The starting design is a 70-residue helical minibinder set against a bacterial winged helix-turn-helix transcriptional regulator of the MarR family. It rests mainly on its second and third helices, with some contact from the end of the first helix and the loop that follows.

Target: MTHVLEAPADDSNEEGKEMLTVKKPVGIDQCNCFTLRKASRRITRFYDDHLQSAGLKITQFLTIAALNELGSTTINLLAERLDVERTAMGKMVGFLERDGVVTIKPSPVDARSRVVELTPQGQGLFDEALPLWLGAQRDFEQLNGAARVASLRHELAEIKVGEAGTATSDE

Starting binder: PPVTEPEIQRYLREARSLLARFEREAGGPMNRRLGEVLRRLIDAAATEGTPEERRRALEEAIALMAFVLQ

Co-folded model of the target and the binder:
């Protein structure tokens, strides 16, 4: 157990310690991780607000949108398409099946594979949510400049975090 | 290593905290139904199942809510 000293009974000797000594602030606003996390949270909230009337968060919309894009697909391919951990994707898909948004059935070409696809209810939910998401796309681009937003997407896709087997690839 | 009761209680506190946030922020009928399912699973994991089953249920609930809420 680590004790925190409350008020050290020092000898009142004012040492010449440099209480100065914030000559150089930490520079939190220049932390690359902090800036990206802050931006991600802000844009996520922006999209969630646009999707609210459809009762979806952006991550749920993207799951449904990926299924609309891919058609019948596996949980592994869906998780890969969305860059989402497979267990979390499997749980979301299982819930969506329970709620009638998707079906899960054996692959017609490999009975051991399972495929996921939207139900008519799930397609209806996508059709309802798509214009809301397009509104978020438009409004975000109008606020920030469409060319600037496209450039930002390109720069984010180019981020490198550990190509040569560094510790950052230990997932 | 074996799952301990303090570890389960830590997951339980995290899951309940995240569920409260989920219920406030993830609106609509689908997410209300999801929240009800999650609440039952979390409450059951407080007392039911082997230690490993209880931890797994709590981890899965946390992961799902974190995915939805990001």
């Amino acid at each position: 157990m680590t004790h925190v000293l409350e008020a050290p009974a020092d000898d009142s000797n004012e040492e010449g310690k440099e209480m100065l000594t914030v000559k150089k602030p930490v520079g939190i606003d220049q932390c690359n991780c902090f800036t990206l996390r802050k931006a991600s949270r802000r844009i996520t909230r922006f999209y969630d607000d646009h999707l609210q009337s459809a009762g979806l968060k952006i991550t749920q919309f993207l799951t449904i949108a990926a299924l609309n894009e891919l058609g019948s697909t596996t949980i592994n391919l869906l998780a890969e398409r969305l860059d989402v951990e497979r267990t979390a994707m499997g749980k979301m898909v299982g819930f969506l099946e329970r709620d009638g948004v998707v079906t899960i059935k054996p692959s017609p070409v490999d009975a051991r594979s399972r495929v996921v696809e939207l139900t008519p209810q799930g397609q209806g939910l996508f059709d309802e949510a798509l214009p809301l998401w397009l509104g978020a796309q438009r409004d975000f681009e109008q606020l920030n400049g469409a060319a600037r937003v496209a450039s930002l997407r390109h720069e984010l896709a180019e981020i490198k975090v550990g190509e040569a087997g560094t510790a950052t690839s230990d997932e | 290593p074996p799952v301990t009761e303090p570890e389960i209680q830590r997951y339980l506190r995290e899951a309940r905290s995240l569920l409260a946030r989920f219920e406030r922020e993830a609106g609509g009928p689908m997410n209300r139904r999801l929240g009800e399912v999650l609440r039952r699973l979390i409450d059951a994991a407080a007392t039911e199942g082997t230690p490993e089953e209880r931890r797994r249920a709590l981890e899965e609930a946390i992961a799902l809510m974190a995915f939805v809420l990001q």

The binder's Met30, Leu34, Leu64 and Phe67 cover a largely nonpolar target surface that includes Leu56, Val84, Met92, Phe95 and Leu96. Around it, the binder's Asn31 hydrogen-bonds to the target's Gly55 and Gln60, while its Arg33 and Glu60 form salt bridges with the target's Asp99 and Lys91, respectively. All structures and binding effects described here come from computation, not measurement. Each variant carries one binder substitution and is compared with the baseline, the best design up to that point.

E25A shortens a glutamate in helix 1 whose backbone hydrogen-bonds to the target's Lys57. The substitution is predicted to be deleterious, and the variant cannot be placed reliably on the target. Alanine has the same backbone groups, so that bond alone does not explain the result.

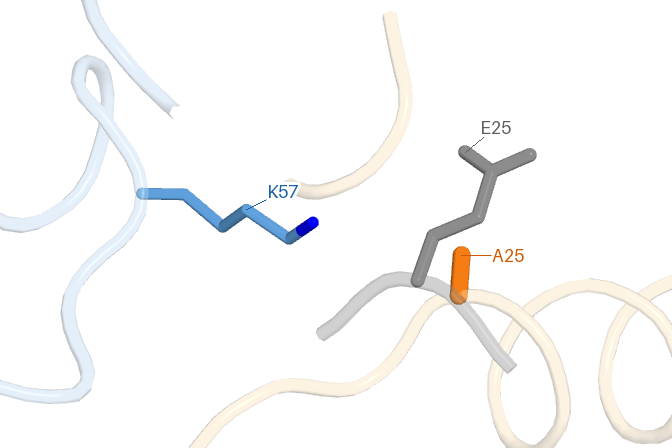
E25A is shown near the target's Lys57, with the old side chain in gray, the new one in orange and target residues in blue. These views use one predicted model apiece and draw its polar contacts as dashes; the text counts only contacts that most of the models share.

G27P replaces a loop glycine that only grazes the target's Gly55. This is computed to be strongly favorable, and the variant becomes the baseline. Pro27 lies against the target's Gln52, Gly55, Leu56 and Lys57, although the binder's Glu25 and Ala26 give up their previous contacts with Lys57. The ring probably supplies packing surface that glycine lacks, and it may also stiffen the loop.

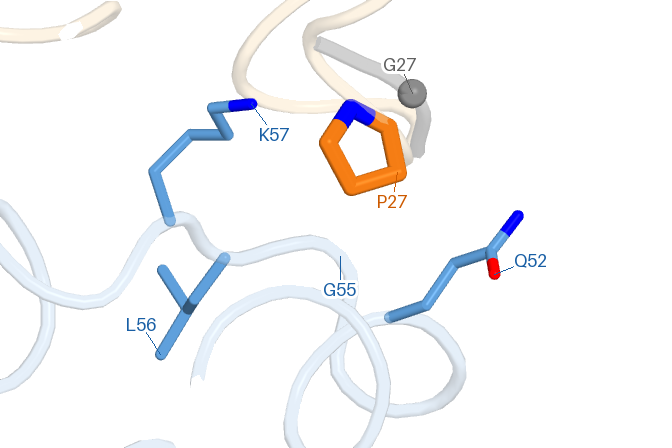
G27P is shown with the target's Gln52, Gly55, Leu56 and Lys57.

N31S alters the helix 2 asparagine that hydrogen-bonds to the target's Gln60 and to the backbone of its Gly55. The change is predicted to be very harmful. Serine makes no lasting contact, and the binder adopts a different pose. An amide can donate and accept hydrogen bonds at a reach that the short hydroxyl side chain probably cannot match.

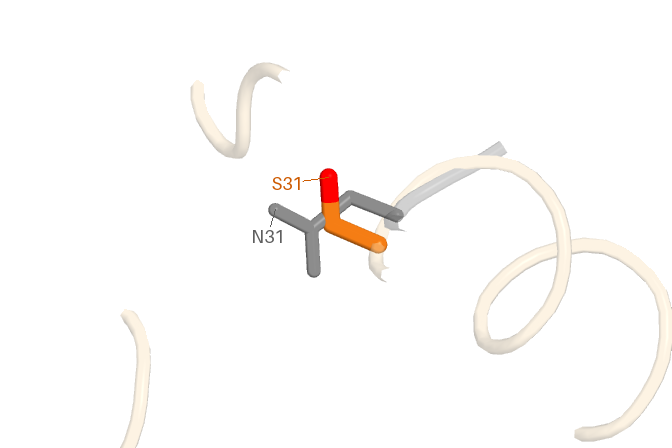
N31S is shown with the old binder laid onto the new pose, with no target residue near enough to draw.

In helix 3, L64N swaps out a leucine that rests on the target's Lys91 and Met92. The computed effect is strongly unfavorable. The binder repositions, with Asn64 touching the target's Leu134 and hydrogen-bonding to its Arg138. A small polar amide seems a poor partner for methionine and the hydrocarbon stem of lysine.

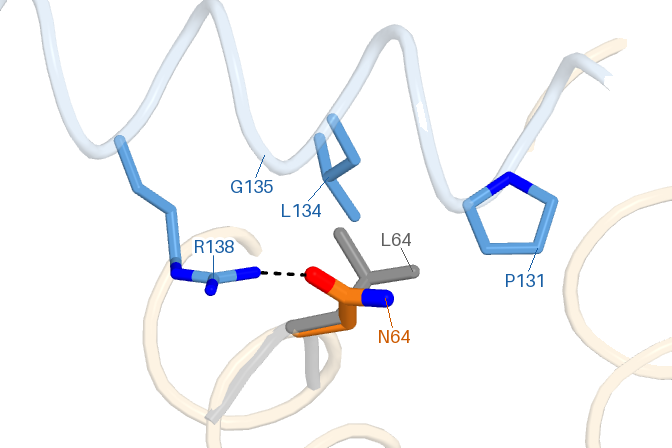
L64N is shown with the old binder laid onto the new pose, near the target's Pro131, Leu134, Gly135 and Arg138.

L69Y enlarges a helix 3 residue that only brushes the target's Lys57. It is predicted to be highly deleterious. Tyrosine gains no closer contact, while the binder's Met30, Val68 and Gln70 lose touch with the target's Leu96, Gln60 and Thr59, respectively. The larger ring may disturb how the helices sit.

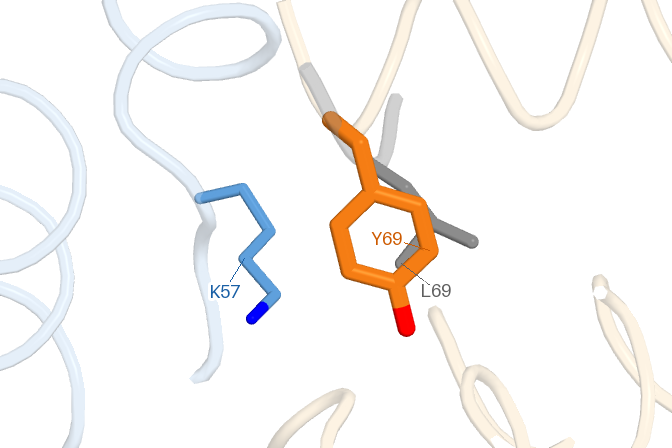
L69Y is shown beside the target's Lys57.

R33Q removes the charge from the helix 2 arginine paired with the target's Asp99. The model predicts a very harmful effect. Gln33 hardly reaches the aspartate, and a new contact between the binder's Met30 and Asp99 does not compensate. Loss of the salt bridge is the likely cause.

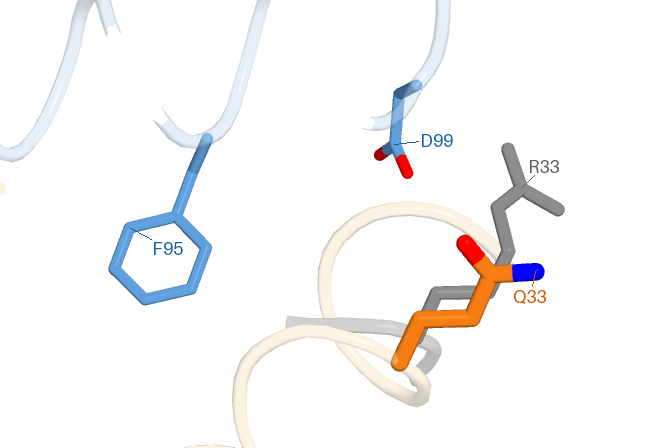
R33Q is shown with the target's Phe95 and Asp99.

F67T replaces a helix 3 phenylalanine that lies against the target's Thr59, Val84 and Met92 and hydrogen-bonds to Thr59 through its backbone. This is computed to be strongly unfavorable, and no dependable binding arrangement emerges. Threonine is presumably too small and polar to fill the space left by the ring.

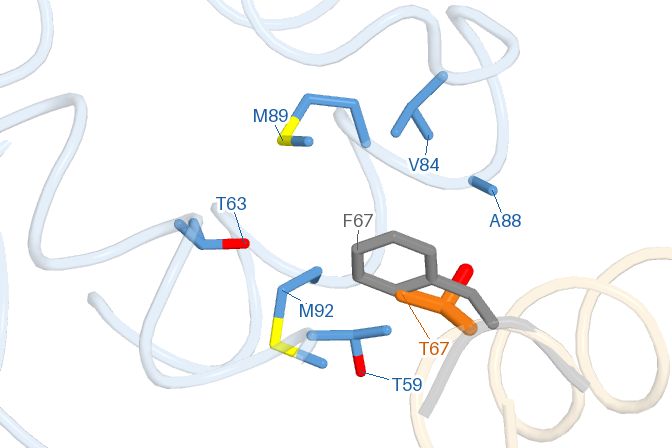
F67T is shown laid onto the earlier pose, among the target's Thr59, Thr63, Val84, Ala88, Met89 and Met92.

L41E puts a negative charge in helix 2, where leucine makes no persistent contact with the target. The substitution is predicted to be highly beneficial and joins Pro27 in the baseline. Glu41 forms a salt bridge with the target's Lys91, while the binder's Glu60 loses its own bridge to that lysine but stays in contact. Since the lysine essentially changes partners, the gain may reflect better pairing geometry or a more negative surface around it.

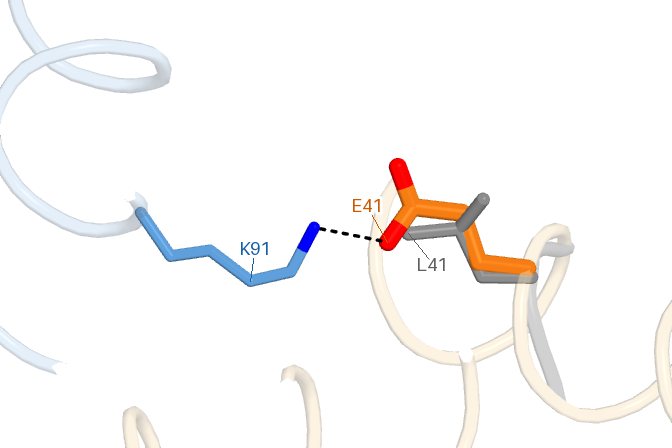
L41E is shown with the target's Lys91.

R40E reverses the charge of a helix 2 arginine lying close to the target's like-charged Arg98. The change is predicted to be neutral, and the baseline keeps arginine. Glu40 finds no stable partner, which suggests that the apparent repulsion costs little, perhaps because water screens it.

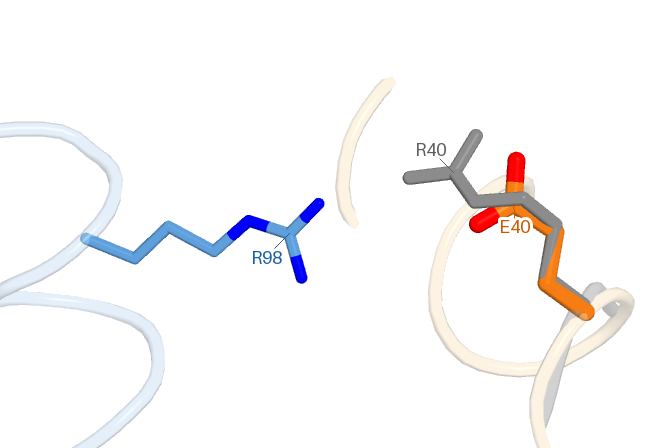
R40E is shown near the target's Arg98.

V37A trims a helix 2 valine that leans on the target's Arg98. It is predicted to be harmless, but offers no gain and is not kept. Alanine no longer reaches the target, and the binder's Phe67 loses a contact with the target's Ala88. Both contacts appear dispensable.

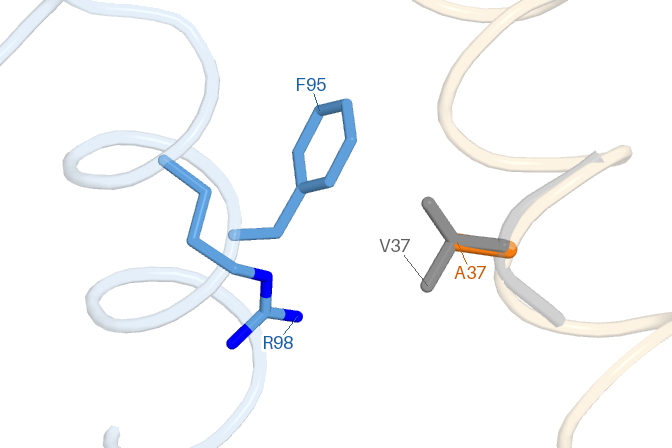
V37A is shown with the target's Phe95 and Arg98.

L64Y tries an aromatic ring in place of the leucine on the target's Lys91 and Met92. The result is computed to be unfavorable. Tyr64 keeps both contacts and adds the target's Phe95, but the surroundings rearrange. The binder's Met30 trades Phe95 for Asp99 and its Glu60 leaves Lys91, while its Val37 reaches Phe95 and its Glu25 pairs with the target's Lys57. The ring probably preserves some nonpolar packing at the price of crowding its neighbors.

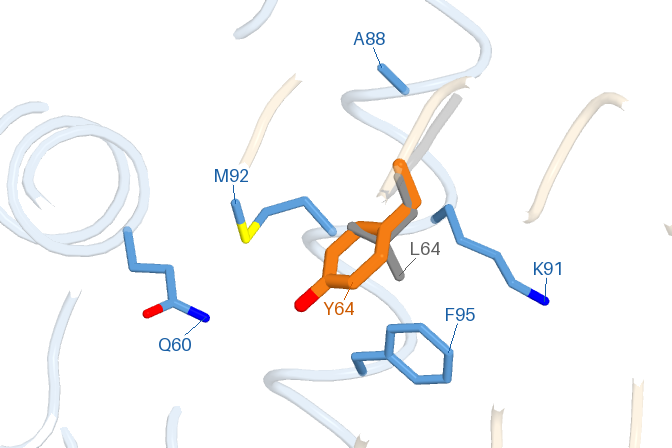
L64Y is shown among the target's Gln60, Ala88, Lys91, Met92 and Phe95.

M30N exchanges the helix 2 methionine resting on the target's Phe95 for an amide. A strongly deleterious effect is predicted. Asn30 only skims the target's Phe95, Asp99 and Leu125, and the binder's Pro27 and Val37 come away from the target's Leu56 and Arg98. A long, flexible, nonpolar side chain probably suits this aromatic surface much better.

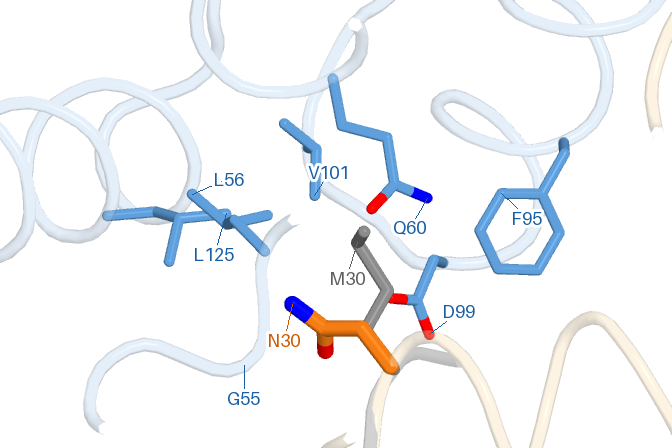
M30N is shown with the target's Gly55, Leu56, Gln60, Phe95, Asp99, Val101 and Leu125.

P1N changes the binder's first residue, which has no sustained contact with the target. The predicted effect is neutral, and proline stays. Asparagine is equally uninvolved, as expected for a chain end away from the interface.

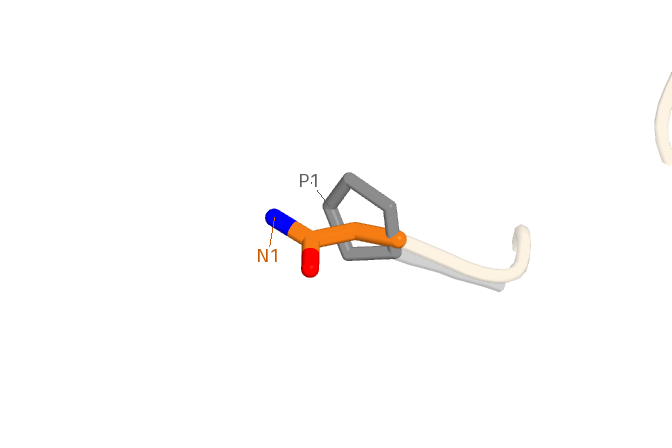
P1N is shown with no target residue near enough to draw.

L64K places a positive charge where leucine meets the target's Lys91 and Met92. This is predicted to be very harmful, and the model finds no trustworthy placement for the binder. Repulsion from Lys91 may contribute, but uncharged asparagine also fares badly here, so loss of nonpolar packing is the likelier common cause.

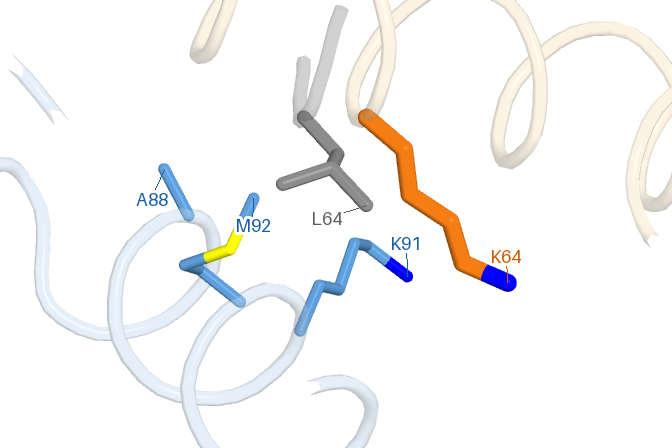
L64K is shown with the target's Ala88, Lys91 and Met92.

V68L lengthens a helix 3 valine that touches the target's Lys57 and Gln60, with a backbone hydrogen bond to its Thr59. The substitution is computed to be unfavorable. Leu68 contacts the target's Gln60 and Met92, but neither it nor the binder's Phe67 keeps a backbone bond to Thr59. Phe67 also leaves the target's Met89, and the binder's Pro27 leaves Lys57. The extra bulk probably nudges the helix end out of place.

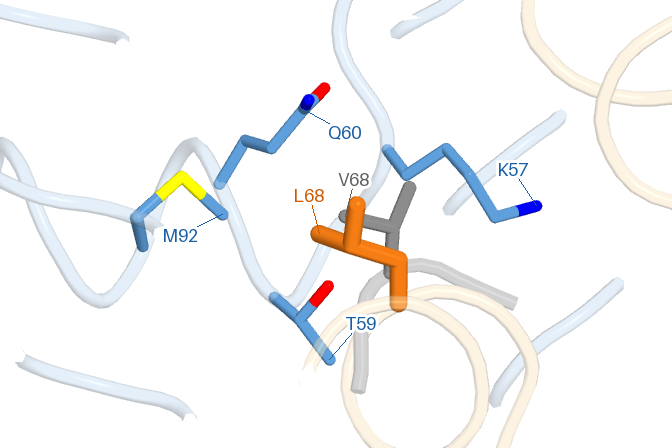
V68L is shown with the target's Lys57, Thr59, Gln60 and Met92.

A26L enlarges a loop alanine in glancing contact with the target's Lys57. It is predicted to be harmful. Leucine does settle against the lysine, but the binder's neighboring Pro27 loses the target's Leu56, apparently a poor exchange.

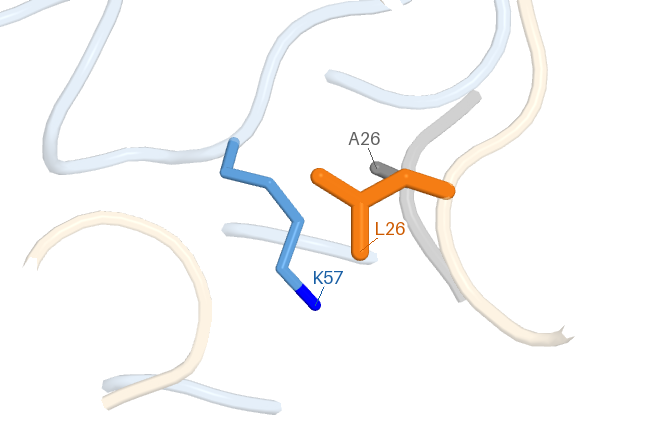
A26L is shown beside the target's Lys57.

L38H replaces a helix 2 leucine that makes only marginal contact with the target's Lys91. The outcome is computed to be strongly unfavorable. Histidine has no regular target partner, the binder's Val37 leaves the target's Arg98, and the binder's Ala63 and Phe67 both leave the target's Ala88. These scattered losses suggest that leucine helps hold the binder's helices in position.

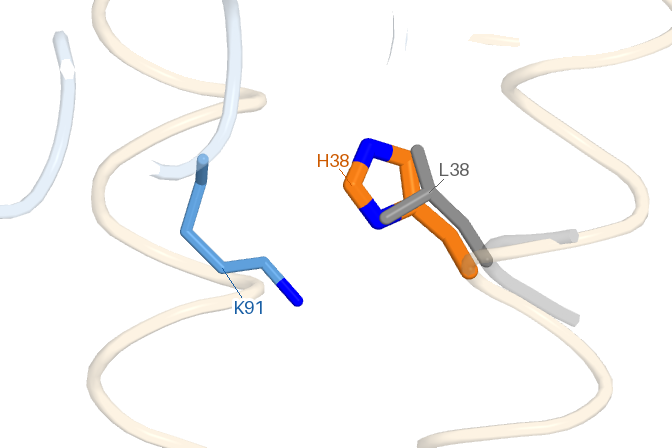
L38H is shown near the target's Lys91.

R33H puts histidine in place of the arginine paired with the target's Asp99. The change is predicted to be highly deleterious, even though His33 hydrogen-bonds to Asp99 and rests on the target's Phe95. Histidine, like glutamine, is shorter than arginine and largely uncharged at neutral pH, so both results point to a need for the salt bridge.

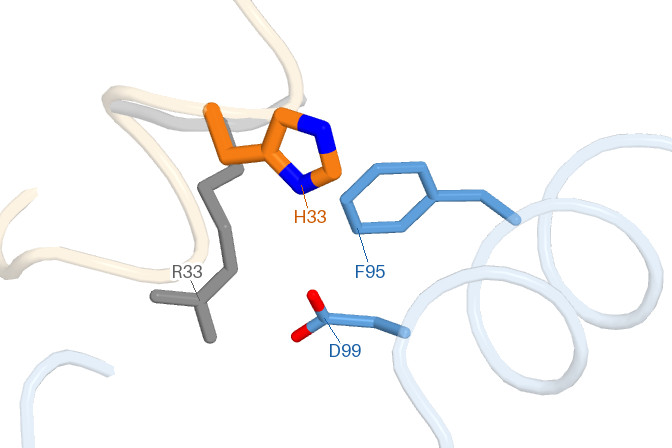
R33H is shown with the target's Phe95 and Asp99.

The best design overall carries G27P and L41E. It is predicted to be far better than the starting design, and its interface is modelled with confidence.

Final binder: PPVTEPEIQRYLREARSLLARFEREAPGPMNRRLGEVLRREIDAAATEGTPEERRRALEEAIALMAFVLQ

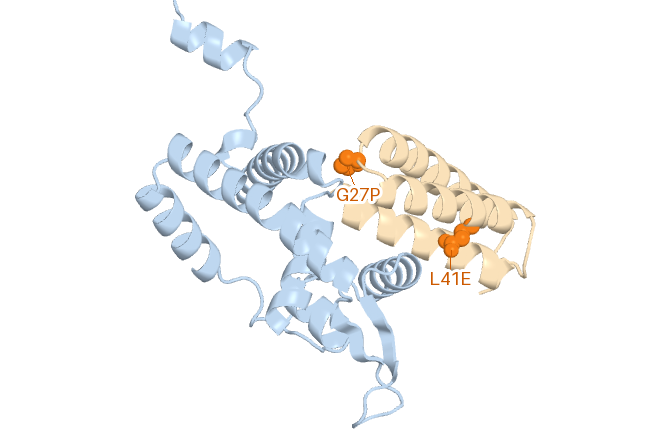
The final complex is shown with the target in pale blue, the binder in pale orange and the side chains that differ from the start as orange spheres.

The predictions favor a binder with closely fitted nonpolar side chains: Met30 on the target's Phe95, Leu64 on its Lys91 and Met92, and Phe67 among its Thr59, Val84, Ala88, Met89 and Met92. The binder's compact Val68 suits the approach to the target's Thr59, and its Pro27 suits the surface formed by the target's Gln52 and Gly55 to Lys57. Around this core, the preferred polar groups are the binder's Asn31 amide for the target's Gly55 and Gln60, a positive Arg33 for the target's Asp99, and a negative Glu41 for the target's Lys91.

The predictions disfavor polar replacements at binder positions 30, 64 and 67, a shorter side chain at 31, loss of charge at 33, and extra bulk at 26, 64, 68 and 69, even when it brings new contacts. They also favor keeping the binder's Glu25 and Leu38 despite their limited contact with the target, whereas positions 1, 37 and 40 tolerate the substitutions tried.